Designing a nanobody against ApaG

An arginine on one strand of the target stands out in this binding site, offering a positive charge, hydrogen-bond donors and a long flank to lean against. Around it lie phenylalanines, valines and polar side chains, including a glutamate. The target is ApaG from Thermaceae, annotated as a Co2+/Mg2+ efflux protein, and the binder is a 119-residue nanobody.

Target sequence: MPIRNDIHVKVEVVYAQAHSRPGQHVFVYFITLENQGHETVQLLRREWFIQDGWGGVVHVEGEGVVGEKPILEPGQLYRYNSFCPLAHPPGLMWGFYTFQNMLGALFRVEIPAFALRLPDAHRTLN

Starting nanobody: QVQLVESGGGLVQPGGSLRLSCAASGSTSSIIERGWYRQAPGEQRESVASMRINGNTWYADSVKGRFTISRDNAKNTVALQMNSLKPEDTAVYYCHAWTLYRLRQGDYWGQGTQVTVSS

Predicted starting complex, target first:
């Protein structure tokens, strides 16, 4: 399955302190996908690799994103949010999306790695 | 459960201004991000502007410098100030909220308000 770079992926992350507790730190990630290519494509699957501060890596995969398989026409944006509970920050997330063009050809798009870090002002409160 | 009610749409000449408002009620403390989408006839709904609980904003390139999103936390409202309006901005505008509660996320939508930019 080829990897393409014409679907741009931007990720922004916020620590959700009001939704977090010791041993369960919640990070919200905000995804923007932009079809910078010339063909209409559909997102079919996502894959995530999540590494925590103790070194373990968890692999998560599934169909679509947030219950949808968005279709992106040339120049279109799609934005969605989701979250990652993490027991032992700091962490790291990275992965892939699988897309399909209108002829049925599959390709992957890399999700750039991003950090899951507690804010500098947030120290252990337990 | 979050309910969203938009107001402020209407008809305006090119170059004019409108201000949309969206009042939220219900479990509003669960809102992580809120903002505005729009949909023109025969087109897919597209994101216009958003604001996160940390105050950070996002704007579509087509509206940057013309539209401004703002909030009033005491009234649980978010507003979209739309300046220098163009015919291309004609659409139904929807208020949207993304929520998180006990590790469950949700999406909530207003009924939509029509914005028409025409000479």
């Amino acid at each position: 399955m080829p990897i393409r770079n014409d679907i741009h992926v931007k990720v922004e992350v916020v620590y959700a302190q009001a939704h977090s507790r010791p041993g369960q730190h919640v990070f919200v990630y905000f995804i923007t996908l932009e079809n910078q290519g010339h063909e209409t494509v559909q997102l079919l699957r996502r894959e995530w690799f999540i590494q925590d501060g103790w070194g373990g890596v968890v692999h998560v995969e599934g169909e679509g994103v947030v219950g949808e398989k968005p279709i992106l026409e040339p120049g279109q944006l799609y934005r969605y949010n989701s979250f990652c509970p993490l027991a032992h920050p700091p962490g790291l997330m990275w992965g892939f999306y699988t897309f399909q063009n209108m002829l049925g050809a599959l390709f992957r798009v890399e999700i750039p790695a991003f950090a899951l870090r507690l804010p500098d002002a947030h120290r252990t409160l337990n | 459960q979050v309910q969203l009610v938009e107001s402020g749409g209407g008809l305006v000449q090119p170059g004019g201004s409108l201000r949309l408002s969206c009042a939220a009620s219900g479990s509003t403390s669960s809102i992580i991000e809120r903002g505005w989408y729009r949909q023109a006839p025969g087109e897919q709904r597209e994101s216009v502007a958003s604001m996160r609980i940390n105050g950070n904003t996002w704007y579509a390139d087509s509206v940057k410098g013309r539209f401004t999103i703002s909030r009033d936390n005491a009234k649980n409202t978010v507003a979209l100030q739309m300046n220098s309006l163009k015919p291309e901005d004609t659409a139904v505008y929807y208020c949207h909220a993304w929520t998180l509660y006990r590790l469950r996320q949700g999406d909530y939508w207003g009924q939509g308000t029509q914005v028409t930019v025409s000479s």

Every structure here is a computed model, and every verdict on whether binding rises or falls comes from calculation, not measurement. Residues are numbered sequentially along each chain, without an antibody numbering scheme.

The arginine is target Arg79. In the starting model it forms a salt bridge with the nanobody's Glu33, hydrogen bonds with Ser47 and Ser50, and rests against Trp58. Nearby, Trp98, Leu100 and Leu103 of the CDR3 loop cover a patch that includes target His19, Val28 and Phe83. Each candidate carries one nanobody substitution and is compared with the reference, the best design so far, initially the starting sequence.

Asn54→Val, in CDR2, is predicted to bind far more weakly. The asparagine only grazes target Val14, yet with valine the nanobody has no reliable docked position. So faint a contact does not explain the loss. Asparagine tolerates backbone angles that branched valine resists, so the loop's shape may be what suffers.

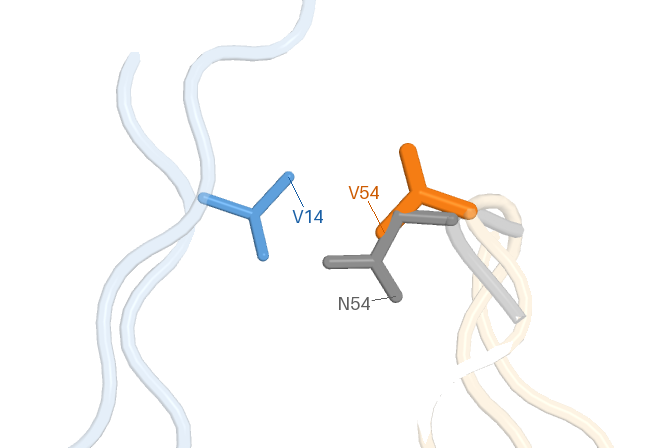
Asn54→Val laid onto the reference pose near target Val14, with the old side chain gray, the new one orange and target residues blue. Here and below, any dashes link polar atoms that lie close in one sampled model; the text counts only contacts that most of the models share.

Leu103→Phe, in CDR3, underperforms in silico. Leucine lies against target Phe83, while phenylalanine also reaches Gln24, Val26 and Pro85. Touching more of the target is evidently not enough, and the rigid ring may fit this surface less comfortably than leucine does.

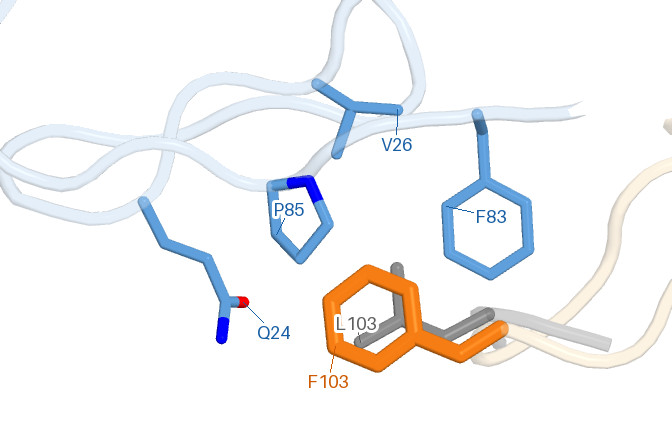
Leu103→Phe with target Gln24, Val26, Phe83 and Pro85.

With Gln105→Phe, also in CDR3, predicted binding is sharply reduced. The glutamine hydrogen bonds to target Ser82, whereas the candidate yields no convincing complex. Phenylalanine cannot make that bond, and its bulk may be hard to accommodate beside the strand.

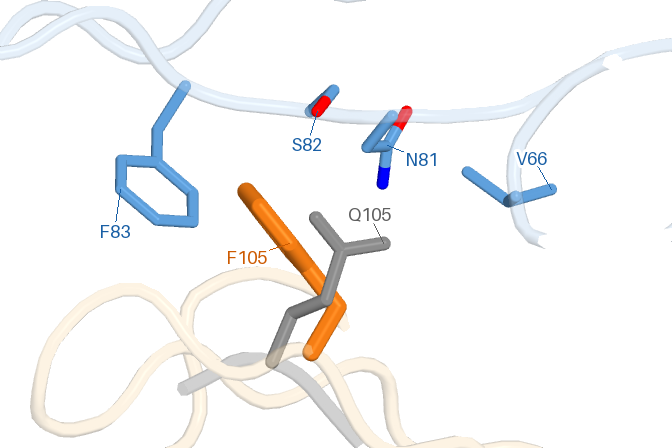
Gln105→Phe laid onto the reference pose, with target Val66, Asn81, Ser82 and Phe83.

Arg52→Tyr, in CDR2, underperforms badly in silico. The nanobody's arginine forms a salt bridge with target Glu12 and lies against Phe30, though it also sits near the like charge of Arg79. Tyrosine would remove that repulsion, but it gives up the salt bridge, and the model no longer settles on a pose.

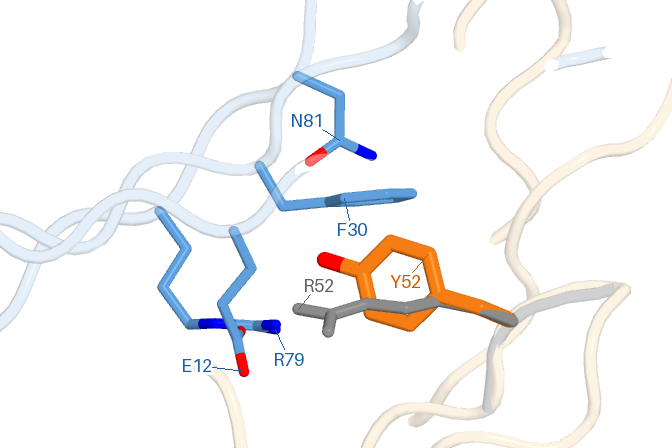
Arg52→Tyr laid onto the reference pose, with target Glu12, Phe30, Arg79 and Asn81.

Arg52→Asn is predicted to bind much more weakly, again without a dependable pose. A large aromatic and a small amide both fall short here, which suggests that arginine's reach and its pairing with target Glu12 outweigh the cost of being near Arg79.

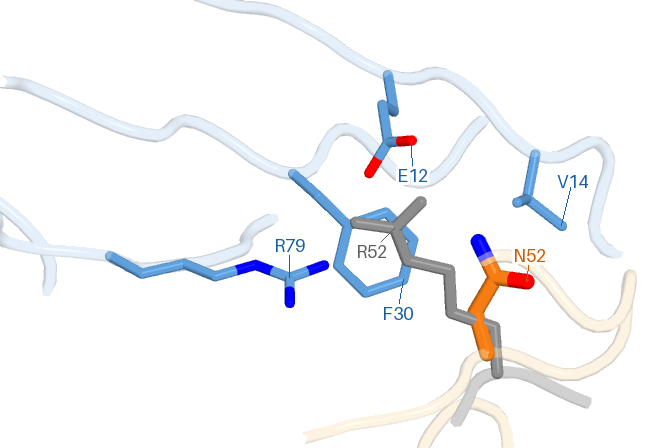
Arg52→Asn with target Glu12, Val14, Phe30 and Arg79.

Arg34→Met, in CDR1, outperforms in silico and becomes the reference. Neither side chain makes lasting contact with the target, so the contacts offer no explanation. This position commonly points into a nanobody's core, where methionine would be more at home than a charge and might steady the neighboring Glu33.

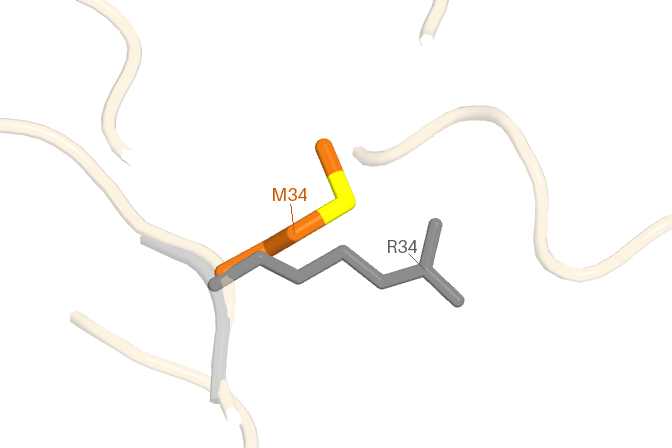
Arg34→Met, with no target residue close enough to draw.

For Ile53→Ser, in CDR2, predicted binding is improved, and the substitution joins Met34 in the reference. Position 53 stays clear of the target before and after. Elsewhere, the nanobody's framework residue Gln44 gains a hydrogen bond to the backbone of target Ile71. That could reflect a small shift in how the nanobody sits, although the bond is not necessarily the cause of the gain.

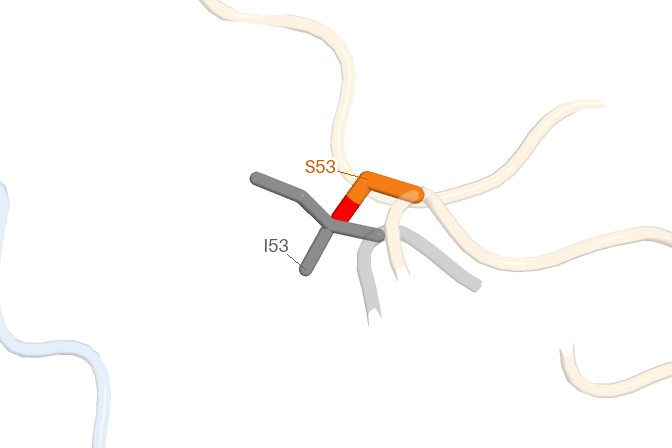
Ile53→Ser, with no target residue near enough to show.

Glu33→Tyr, in CDR1, is predicted to bind far more weakly than this updated reference. Glutamate pairs with target Arg79 and hydrogen bonds to Asn81, and with tyrosine no credible pose emerges. A bulky, neutral ring is probably a poor stand-in for a carboxylate that serves both partners.

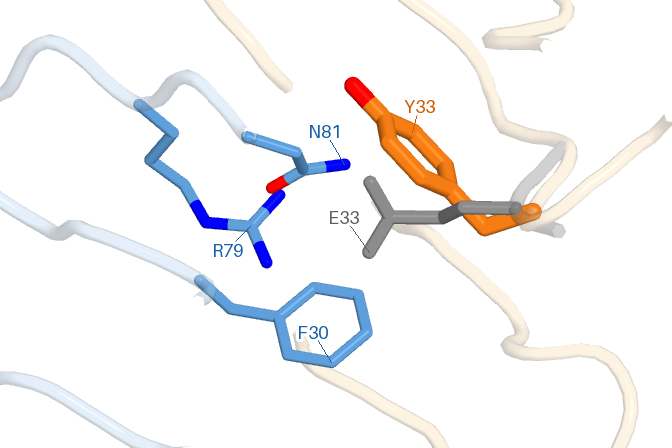
Glu33→Tyr laid onto the reference pose, with target Phe30, Arg79 and Asn81.

Ser50→Gly, in CDR2, brings a large drop in predicted binding. The serine hydrogen bonds to target Arg79, while glycine keeps no stable contact with the target. Small as it is, the hydroxyl seems to be an important partner for the arginine.

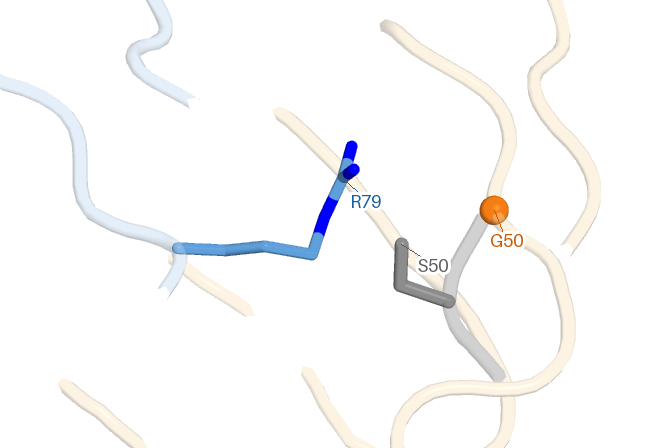
Ser50→Gly beside target Arg79.

Ser50→Asn underperforms in silico, though less severely than glycine. Asparagine preserves a hydrogen bond to target Arg79, which may account for the milder loss, but its larger amide may fit less neatly than a hydroxyl. Across the interface, the nanobody's Gln105 loses a hydrogen bond to the backbone of target Asn81.

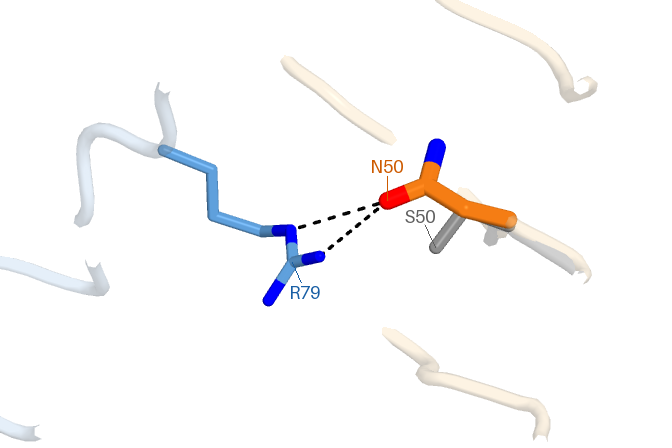
Ser50→Asn beside target Arg79.

Asp107→Asn, in CDR3, is predicted to bind more tightly and is carried forward with Met34 and Ser53. Neither residue holds a contact with the target. The nanobody's Ile32 actually stops resting on target Phe30, and Gln105 gives up its bond to the Asn81 backbone, so the contacts do not account for the gain. The result also cautions against blaming that same lost bond for the Ser50→Asn outcome.

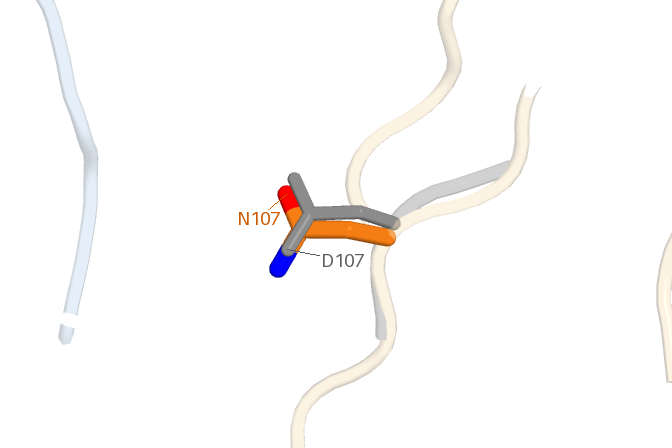
Asp107→Asn, with no target residue within drawing range.

Ser50→Gly, now on the reference containing Asn107, underperforms by a wide margin. Once more the hydrogen bond to target Arg79 disappears and nothing replaces it, so the preference for serine holds in both backgrounds.

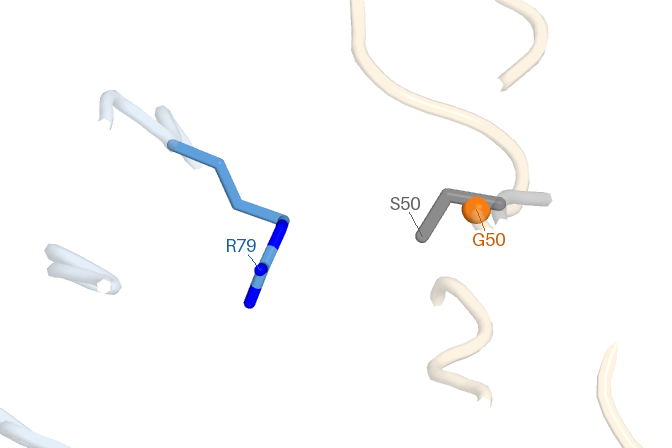
Ser50→Gly in the Asn107 background, beside target Arg79.

With Leu103→Gly, predicted binding is greatly reduced. In the current reference the leucine nestles against target Gln24 and Phe83. Glycine removes that side chain and probably loosens CDR3, and the docking becomes uncertain. Taken with the phenylalanine result, this points to a medium-sized hydrophobic residue as the best fit.

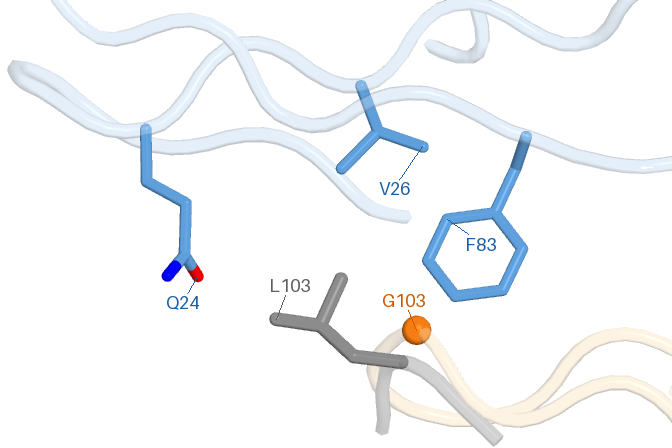
Leu103→Gly laid onto the reference pose, with target Gln24, Val26 and Phe83.

Glu33→Gln is predicted to bind much more weakly. The salt bridge to target Arg79 and the hydrogen bond to Asn81 both go, leaving only a light brush with Phe30 and Asn81. Because glutamine has nearly the same shape as glutamate, this is good evidence that the negative charge itself matters.

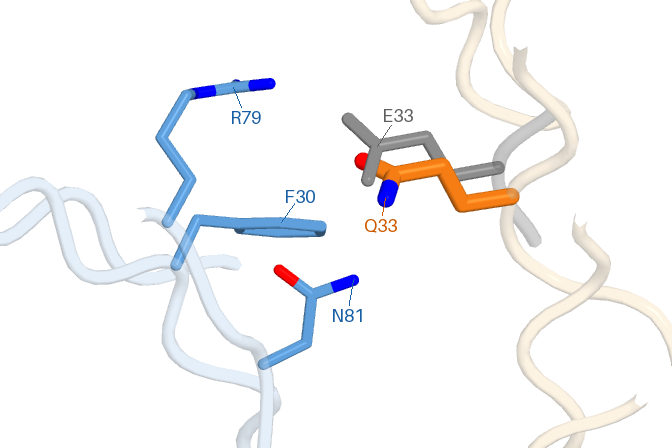
Glu33→Gln with target Phe30, Arg79 and Asn81.

Glu33→Tyr, repeated on the current reference, underperforms heavily in silico. The glutamate's links to target Arg79 and Asn81 again give way to a complex that cannot be placed with confidence. The Asn107 background does not make up for the missing carboxylate.

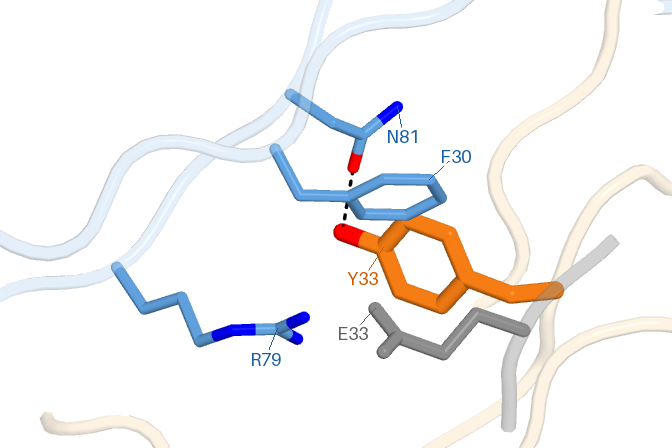
Glu33→Tyr in the Asn107 background, with target Phe30, Arg79 and Asn81.

The best design overall is Arg34→Met + Ile53→Ser + Asp107→Asn. It is predicted to bind far more tightly than the starting nanobody, with a confidently modelled interface, even though none of the three positions holds a steady contact with the target.

Final nanobody: QVQLVESGGGLVQPGGSLRLSCAASGSTSSIIEMGWYRQAPGEQRESVASMRSNGNTWYADSVKGRFTISRDNAKNTVALQMNSLKPEDTAVYYCHAWTLYRLRQGNYWGQGTQVTVSS

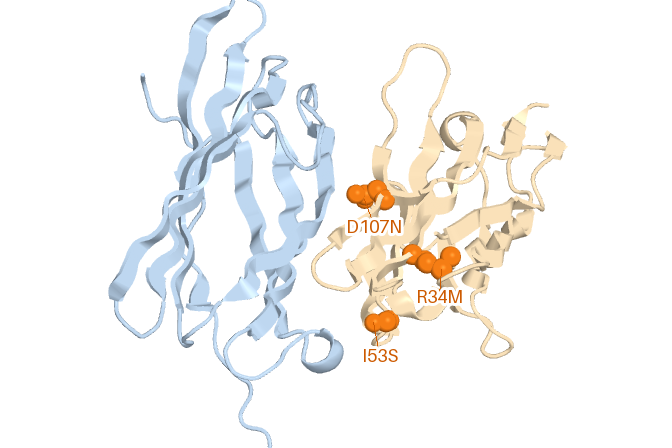
The final complex, with the target pale blue, the nanobody pale orange and the side chains that differ from the start as orange spheres.

The predictions favor a binder built around target Arg79, with a carboxylate at nanobody position 33 that also reaches Asn81, and a small hydroxyl at position 50. They favor a long, positive side chain at 52 for target Glu12, a leucine-sized hydrophobic one at 103 for Phe83, and a hydrogen-bonding glutamine at 105 for Ser82. The modelled interface also rests on Trp58 against target Arg79, Trp98 against Val28, Asn81 and Ser82, Leu100 against His19 and Phe83, and Gln44 against Ile71 and Gln76, though none of these was varied.

What to avoid, by the same predictions, is removing the charge at 33 or 52, putting aromatic rings at those positions or at 103 and 105, trimming 50 or 103 to glycine, enlarging 50 to asparagine, and placing valine at 54. The favored route is to keep the contacting side chains and adjust the residues beside them, as with methionine at 34, serine at 53 and asparagine at 107.